Designing an antibody against a bacterial dehydratase

The target is a 3-hydroxyacyl-ACP dehydratase from Pseudomonadota, or possibly one domain of it. Its site spans a helix, several strands and nearby loops, mixing hydrophobic side chains with charged ones. The binder is an antibody Fv.

Target sequence: MRTLTAPDIARLLPHSGNMVLLDAVLKHDADTIHCVAHRHHAIDNPLRMAGRLPAWCGLEYAAQAMAVHQGLCAGSDVPPARGFLAVARDVTLTPTDLDGLPGELHIHAEKLIAESGRSMYQFQLSSQGHTLLSGRVAVVLQGAAE

Starting design: VH: EVQLVESGGGLIQPGGSLRLSCAASGLTDGYLYMSWVRQAPGKGLEWVSVIFLLGQTFYADSVKGRFTISRDNSKNTLYLQMNSLRAEDTAVYYCARKFFDEDSWGQGTLVTVSS VL: DIQMTQSPSSLSASVGDRVTITCQASQDIWDFLNWYQQKPGKAPKLLIYDASKLQTGVPSRFSGSGSGTDFTFTISSLQPEDIATYYCQQYLFMPSTFGQGTRLEIK

Backbone model:
């Protein structure tokens, strides 16, 4: 049994419908989260551009995983904060479209630094054991930031 | 290479409205964020607004409530709706795009707010 | 909001001189700082990102250093084409903010 499913994930995101890209949270703790997704196969995936789903679209998958992780760390008594991806750095990207890849996409995110209202994460998006996109991002929470 | 071209500037009276456009060309790669930065004549750069890939928006305090940033991905165009314009909004308005380590700027469009 | 204070506001130097401009943030911004060059009538051009990383196509005489609140931008040997106004920008917190600018002239 998976830790969280798509309906649970949707409640932690400011998105609904086909904008919710993650299908499940397999594992999480105070510093890490591991998600899976299948929506790269969906014709109605909102990230498609001219029928293609380029690998850099994986930033949206990573952003959703980090937002879910922040929501899980905040607990049920804290209103959801709006986070934004301030910068992506040290990015490694393969020239591979996502839409043709078999199986699940795997999203790993690890919180490296956390201070009041800001966090640095390392993330990796993979398919069938191959990294498609990885990097580090700074997430700053609106309303919690100084 | 991404090219950005701003348009929609001009002369307007205080209290008026303008809509700026920023058309992006030569592009299929997307963006992490797009922003508006302005520069009053003879003055420094002032950050105005940003829209992130996820649709989140932020504004400088000086324009909050009066300006609205938006993007039409089908037209690959960024907009800035400016309402209740004031003399201090007079500036060249630049459009900028960030995609990973790529940093692109337009050449700007002049907005003059004067009686 | 994060205030970014540049020093000096203007300076004159000779071709070949080492030029140093500083930027101080009102709170810790890690290394989330850009340096831009702007020539009259032109859009800003990114020279240094992440406090110390040289943008592709920018000459190696330009460099940046620092983290936290104190940052330095250096031109190791000033060239005539370096006449411009230089700006630092923090981009960790929203609203993003620029320094006041440093106008550089050749003697």
């Amino acid at each position: 049994m998976r830790t969280l499913t798509a309906p649970d994930i949707a409640r932690l995101l400011p998105h609904s419908g086909n904008m919710v890209l993650l299908d499940a949270v397999l594992k999480h703790d105070a510093d890490t989260i591991h998600c899976v997704a299948h929506r790269h196969h969906a014709i109605d995936n909102p990230l498609r551009m001219a029928g293609r789903l380029p690998a850099w679209c994986g930033l949206e998958y990573a952003a959703q995983a980090m937002a879910v992780h922040q929501g899980l760390c905040a607990g049920s008594d804290v209103p959801p904060a709006r986070g934004f991806l301030a910068v992506a750095r040290d990015v490694t990207l393969t020239p591979t479209d996502l839409d043709g890849l078999p199986g699940e996409l795997h999203i790993h995110a690890e919180k490296l630094i956390a201070e009041s209202g800001r966090s640095m994460y390392q993330f990796q998006l993979s398919s069938q054991g191959h990294t498609l996109l990885s990097g580090r991002v700074a997430v700053v929470l609106q309303g919690a930031a100084e | 290479e991404v090219q950005l071209v701003e348009s929609g500037g001009g002369l307007i009276q205080p209290g008026g409205s303008l809509r700026l456009s920023c058309a992006a060309s030569g592009l299929t790669d997307g963006y992490l964020y797009m922003s508006w930065v302005r520069q009053a004549p003879g003055k420094g750069l002032e950050w105005v607004s940003v829209i992130f890939l996820l649709g989140q928006t932020f504004y400088a305090d000086s324009v909050k409530g009066r300006f609205t940033i938006s993007r039409d991905n089908s037209k690959n165009t960024l907009y800035l709706q400016m309402n209740s314009l004031r003399a201090e909004d007079t500036a060249v308005y630049y459009c900028a795009r960030k995609f990973f380590d790529e940093d692109s700027w337009g050449q700007g469009t002049l907005v003059t707010v004067s009686s | 909001d994060i205030q970014m204070t540049q020093s000096p506001s203007s300076l004159s130097a000779s071709v070949g001189d080492r030029v140093t401009i500083t930027c101080q943030a009102s709170q810790d911004i890690w290394d989330f700082l850009n340096w831009y060059q702007q020539k009259p009538g032109k859009a800003p051009k990114l020279l240094i990102y992440d406090a110390s990383k040289l943008q592709t196509g920018v000459p190696s005489r330009f460099s940046g250093s620092g983290s936290g609140t104190d940052f330095t931008f250096t031109i190791s040997s000033l060239q005539p084409e370096d006449i411009a106004t230089y700006y630092c920008q923090q981009y960790l917190f929203m609203p993003s903010t620029f320094g006041q600018g440093t106008r550089l002239e050749i003697k």

All structures and outcomes here are computed, and none has been confirmed by experiment. Numbering runs sequentially along each chain rather than following an antibody scheme. Binder residues are marked heavy-chain or light-chain, and all others belong to the target. Each step alters the incumbent, the best design so far, and is judged against it.

Q: What is the predicted net effect on binding of heavy-chain L54A, in CDR-H2?

A: A net gain, so the variant becomes the incumbent. The leucine packs against Glu60 and Ala63, while alanine keeps only Glu60. Elsewhere, light-chain Asp28 begins to pack against Arg118. A bulky, greasy side chain may be a poor neighbour for the glutamate's charge.

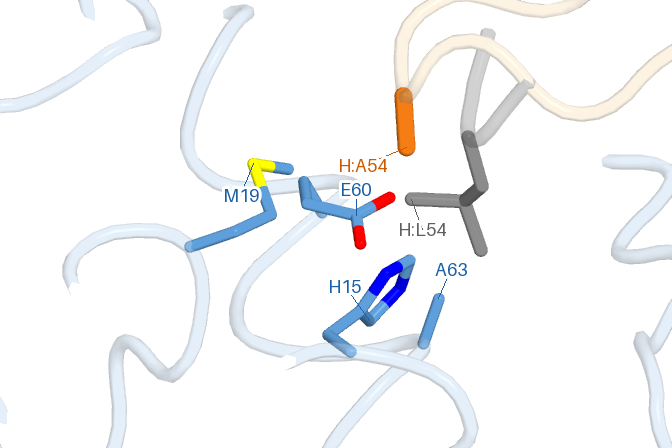
Heavy-chain L54A, with the old side chain in gray, the new one in orange and target His15, Met19, Glu60 and Ala63 in blue. Only one of the repeated predictions is pictured each time, with dashes for its possible hydrogen bonds; only those that persist from model to model count as bonds in the text.

Q: Does light-chain F32L, in CDR-L1, strengthen or weaken the modelled complex?

A: It strengthens it, and the change is kept. Phenylalanine touches Val87, Arg89, Met120 and Ala138, whereas leucine touches only Ala86 and Val87. Light-chain Trp30 also loses Ile113. The lost contacts do not explain a gain, though the smaller side chain may sit more comfortably against the strand.

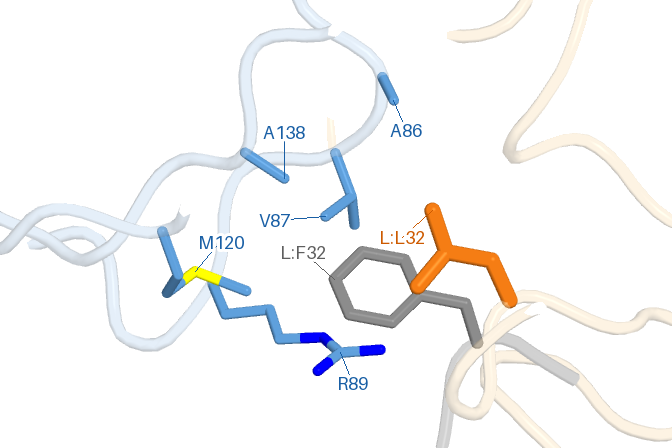
Light-chain F32L beside Ala86, Val87, Arg89, Met120 and Ala138.

Q: Is predicted binding preserved, improved or reduced after heavy-chain G30P + light-chain D50L, in CDR-H1 and CDR-L2?

A: Greatly reduced, so the incumbent stays. Glycine only grazes Trp56, while proline packs against it and Met49. Leucine still touches Arg89 but cannot make the aspartate's salt bridge, and heavy-chain Leu53 loses Leu47. Removing the charge pair and stiffening the loop are both plausible costs, which this step cannot separate.

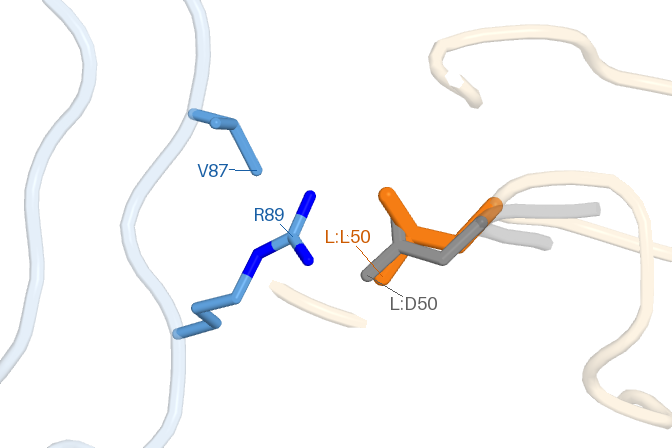
Light-chain D50L beside Val87 and Arg89.

Q: Is heavy-chain F52D, in CDR-H2, predicted to weaken or strengthen binding?

A: To strengthen it, and the change is carried forward. Both side chains touch Phe84. With aspartate, heavy-chain Tyr33 also reaches Phe84 and heavy-chain Leu32 gains Val87, while heavy-chain Ala54 loses Glu60 and heavy-chain Phe100 loses Trp56. Removing the ring may let CDR-H1 settle against the strand.

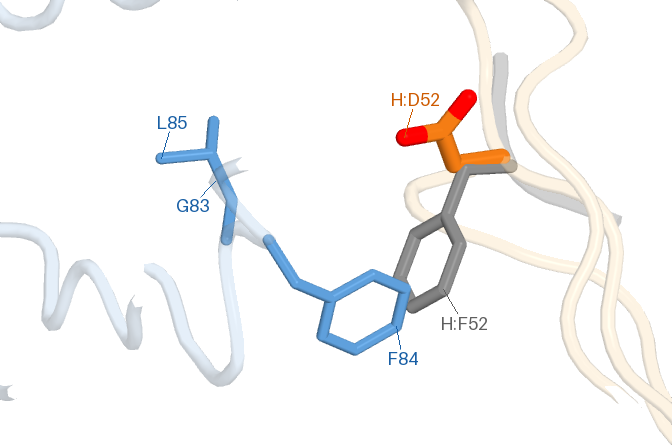
Heavy-chain F52D beside Gly83, Phe84 and Leu85.

Q: Would you expect heavy-chain L53I, in CDR-H2, to loosen the binder's hold?

A: No, the predicted hold is about the same, and the incumbent remains. Isoleucine keeps leucine's contacts with Trp56 and Glu60 and trades Leu47 for Leu59, while heavy-chain Ala54 regains Glu60. This mostly hydrophobic patch appears to accept either branching pattern.

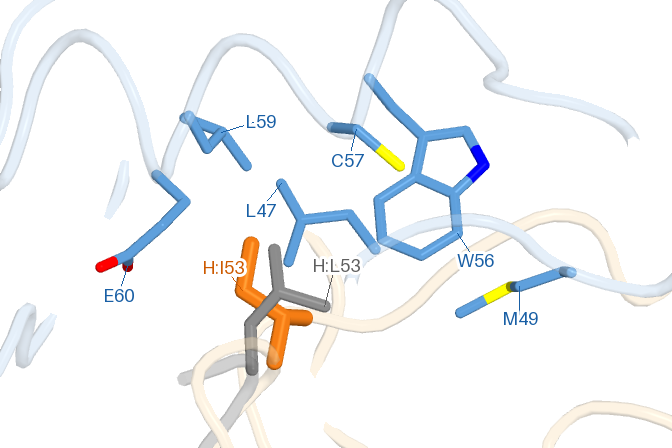
Heavy-chain L53I beside Leu47, Trp56, Leu59 and Glu60.

Q: Is heavy-chain L32Y + light-chain D28G, in CDR-H1 and CDR-L1, a predicted improvement on the incumbent?

A: No, it is a step backward, and both changes are dropped. Tyrosine keeps leucine's contact with Leu85 but exchanges Val87 for Leu59. Glycine retains the backbone hydrogen bond to Arg118 but gives up the aspartate's packing and salt bridge there, along with an unfavourable closeness to Glu115. Either change could be responsible.

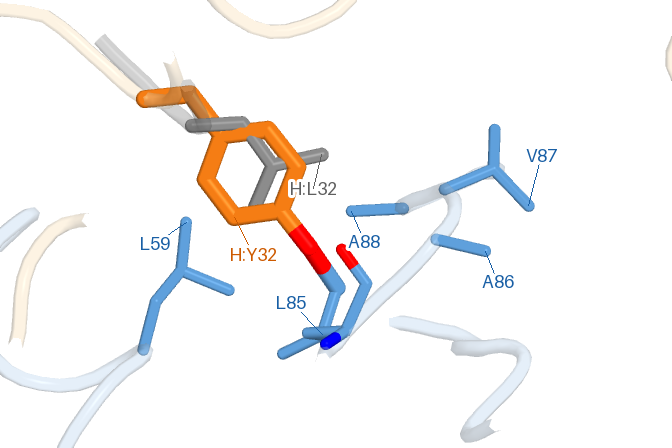
Heavy-chain L32Y beside Leu59, Leu85, Val87 and Ala88.

Q: What net effect on binding is computed for heavy-chain L53K, in CDR-H2?

A: A large loss, and the variant is discarded. Leucine rests against Leu47, Trp56 and Glu60, but with lysine the complex cannot be placed reliably, so its contacts are unknown. Burying a charge among hydrophobic residues probably costs more than the nearby glutamate can repay.

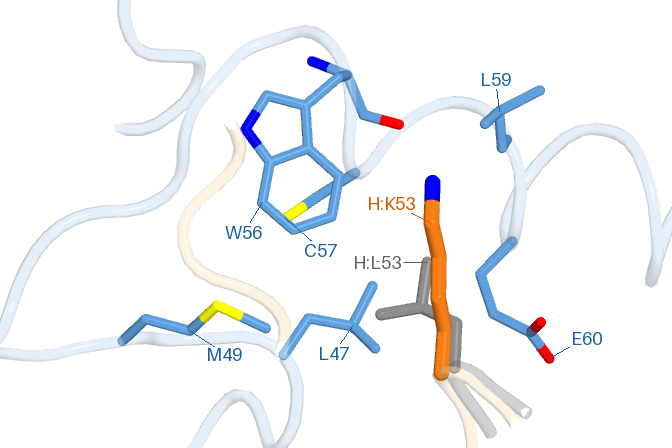
Heavy-chain L53K laid onto the earlier design's pose, beside Leu47, Trp56, Leu59 and Glu60.

Q: Does heavy-chain L32F, in CDR-H1, strengthen or weaken the predicted complex?

A: It weakens it, so leucine stays. The ring leaves Leu85 and Val87 for Leu59 and Ala88, and heavy-chain Asn73 loses Met49. New contacts from heavy-chain Asp29 and Phe100 to Trp56 do not compensate. Both aromatics tried here lose Val87, suggesting that leucine fits the strand better.

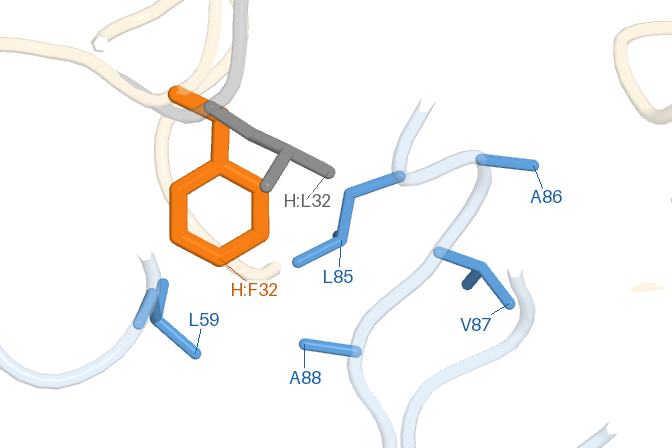
Heavy-chain L32F beside Leu59, Leu85, Val87 and Ala88.

Q: Is modelled binding preserved, improved or reduced by heavy-chain D52T, in CDR-H2?

A: Reduced, so aspartate stays. It touches Phe84, whereas threonine makes no lasting contact with the target. Heavy-chain Tyr33 also loses Phe84, and light-chain Phe93 loses Arg118. Small size alone seems insufficient, and aspartate's shape or charge probably matters too.

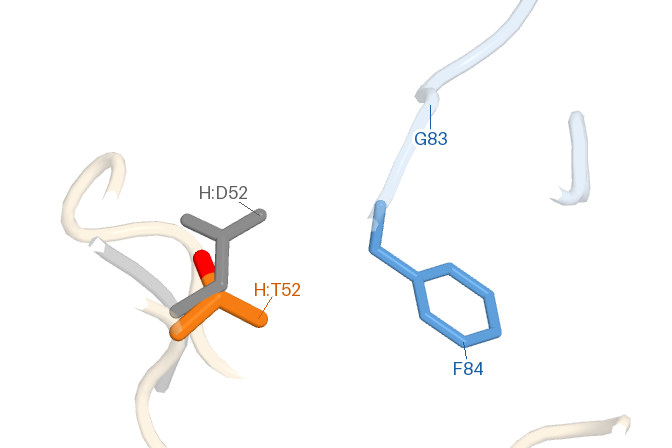
Heavy-chain D52T beside Gly83 and Phe84.

Q: Does heavy-chain G30L + light-chain L32F, in CDR-H1 and CDR-L1, weaken or strengthen predicted binding?

A: It weakens it, and neither change is kept. The new leucine finds no stable partner, where glycine brushes Trp56. The restored phenylalanine gives up Ala86 and regains Arg89, Met120 and Ala138. Heavy-chain Leu32 loses Leu85 and Val87, and heavy-chain Tyr33 trades Phe84 for a hydrogen bond to the Ala86 backbone. The result agrees with the earlier preference for light-chain Leu32, but either change may contribute.

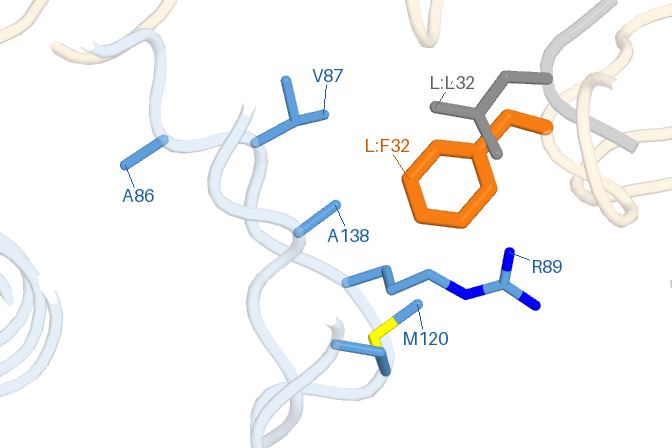
Light-chain L32F beside Ala86, Val87, Arg89, Met120 and Ala138.

Q: Would you expect heavy-chain F99W + light-chain F93Y, in CDR-H3 and CDR-L3, to loosen the hold on the target?

A: No, the predicted hold tightens, and this variant becomes the incumbent. Tryptophan keeps phenylalanine's contact with Trp56 and extends to Leu59. Tyrosine keeps Val140, loses Ala145 and replaces packing against Arg118 with a hydrogen bond. Light-chain Asp28 also no longer sits close to the like charge of Glu115. Broader hydrophobic cover and a polar partner for arginine both make sense, but the credit belongs to the pair.

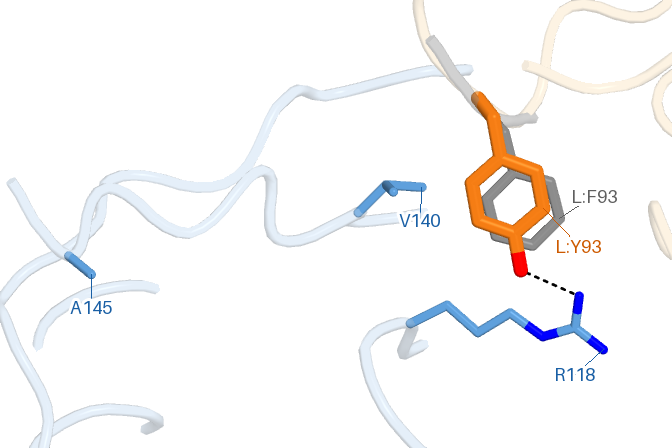
Light-chain F93Y beside Arg118, Val140 and Ala145.

Q: Is heavy-chain A54L, in CDR-H2, predicted to improve on the incumbent?

A: No, it is a step backward, and alanine stays. Alanine only skims His15, Met19, Glu60 and Arg82, while leucine packs against Glu60. Elsewhere, heavy-chain Tyr31 loses Trp56, heavy-chain Trp99 loses Leu59 and light-chain Leu32 loses Ala86, although light-chain Trp30 regains Ile113. As in the first step, bulk here seems unwelcome, perhaps because it shifts the binder.

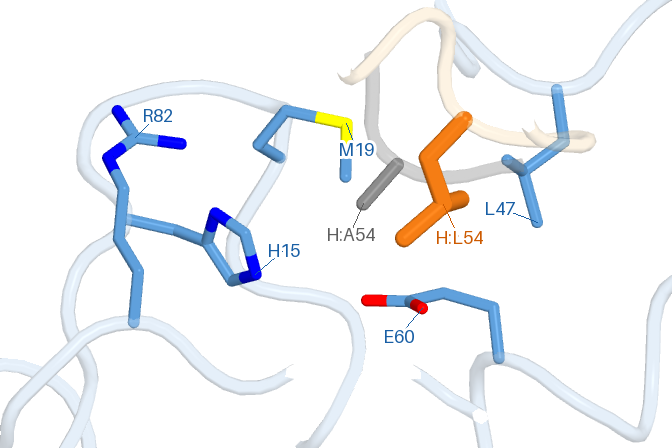
Heavy-chain A54L beside His15, Met19, Glu60 and Arg82.

Q: What is the predicted net effect on binding of heavy-chain G30Q, in CDR-H1?

A: A net loss, so glycine stays. Glutamine packs against Trp56, which glycine scarcely reaches, and heavy-chain Asp29 gains that contact too. However, heavy-chain Trp99 loses Leu59 and light-chain Leu32 loses Ala86. Every variant replacing this glycine fares worse, though only this one isolates it, so the loop may need its flexibility.

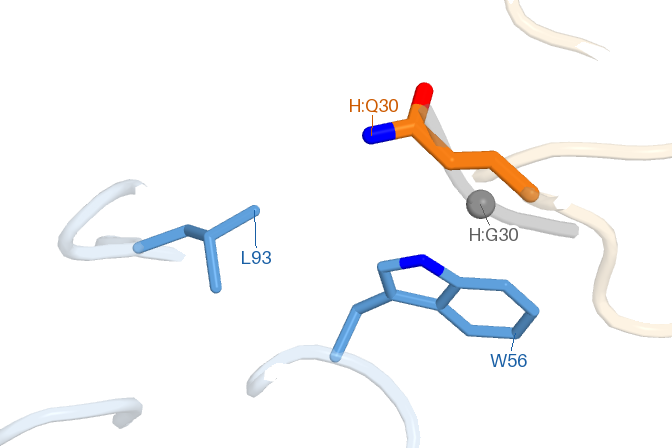
Heavy-chain G30Q beside Trp56 and Leu93.

Q: Does heavy-chain F58M + light-chain M94N, in CDR-H2 and CDR-L3, strengthen or weaken the modelled complex?

A: It does neither, and the incumbent stands. Both original residues pack against Phe84 and Gln142. The new methionine keeps only Phe84, and asparagine makes a backbone hydrogen bond with Gln142. Heavy-chain Tyr33 and Asp52 lose Phe84, while heavy-chain Gln56 gains it and His15. The gains and losses may simply cancel.

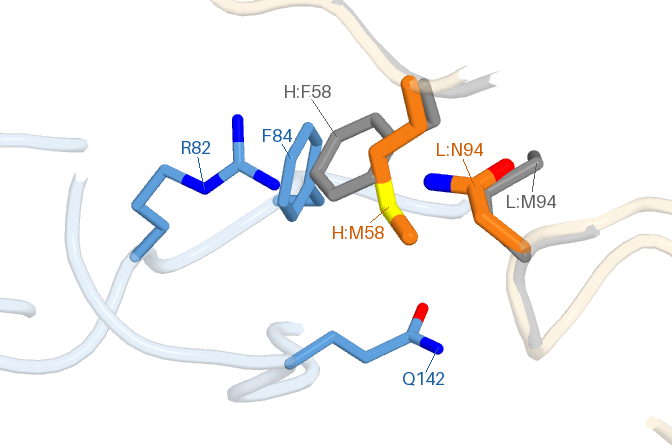
Heavy-chain F58M + light-chain M94N beside Arg82, Phe84 and Gln142.

Q: Is predicted binding preserved, improved or reduced following heavy-chain Y33T, in CDR-H1?

A: Reduced, so tyrosine stays. Threonine still touches Phe84, but heavy-chain Tyr31 loses Trp56, heavy-chain Leu32 loses Val87 and heavy-chain Trp99 loses Leu59. The ring probably braces the surrounding loops as well as meeting the target.

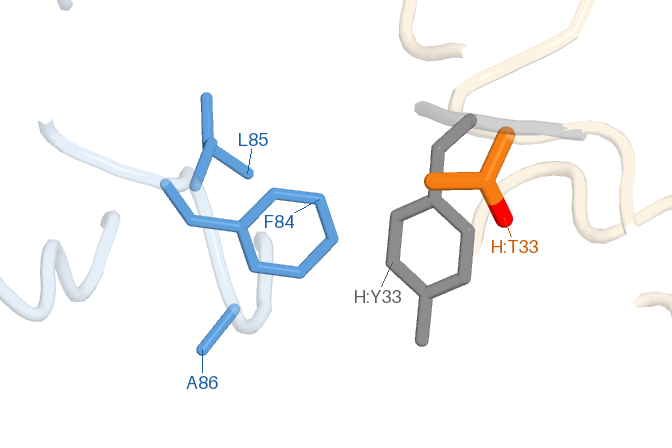
Heavy-chain Y33T beside Phe84, Leu85 and Ala86.

The best design carries heavy-chain F52D + L54A + F99W and light-chain F32L + F93Y. Its predicted binding is far better than that of the start, and its interface is modelled with confidence.

Final design: VH: EVQLVESGGGLIQPGGSLRLSCAASGLTDGYLYMSWVRQAPGKGLEWVSVIDLAGQTFYADSVKGRFTISRDNSKNTLYLQMNSLRAEDTAVYYCARKWFDEDSWGQGTLVTVSS VL: DIQMTQSPSSLSASVGDRVTITCQASQDIWDLLNWYQQKPGKAPKLLIYDASKLQTGVPSRFSGSGSGTDFTFTISSLQPEDIATYYCQQYLYMPSTFGQGTRLEIK

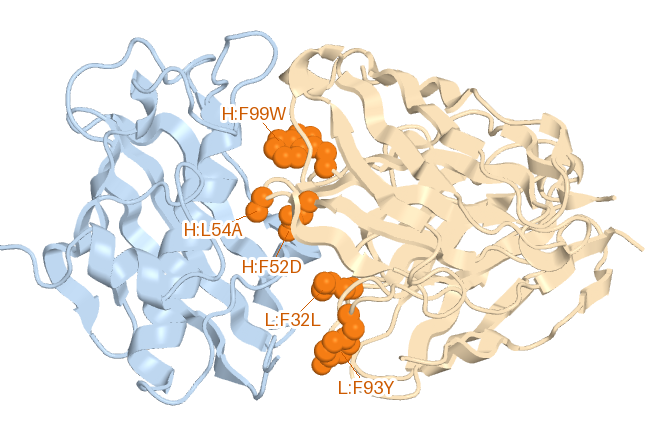
The whole final complex, with the target in pale blue, the binder in pale orange and side chains that differ from the start as orange spheres.

For this target, the predictions favor hydrophobic cover over Trp56 and Leu59, supplied by heavy-chain Tyr31, Trp99 and Phe100, with leucine or isoleucine at heavy-chain 53. Along the strand from Phe84 to Val87, they favor leucine at position 32 of both chains and the ring of heavy-chain Tyr33.

The arginines pair with acidic or polar partners. In the final model, heavy-chain Asp52 forms a salt bridge with Arg82, which may help explain its advantage over phenylalanine and threonine. Light-chain Asp31 and Asp50 meet Arg89, and light-chain Asp28 and Tyr93 meet Arg118, although none of these four is changed alone.

The predictions also favor keeping heavy-chain Gly30 and Ala54 small, and avoiding lysine at heavy-chain 53 and aromatic rings at either position 32. At this site, a side chain that touches more of the target is often a poorer choice than one that leaves its neighbours well seated.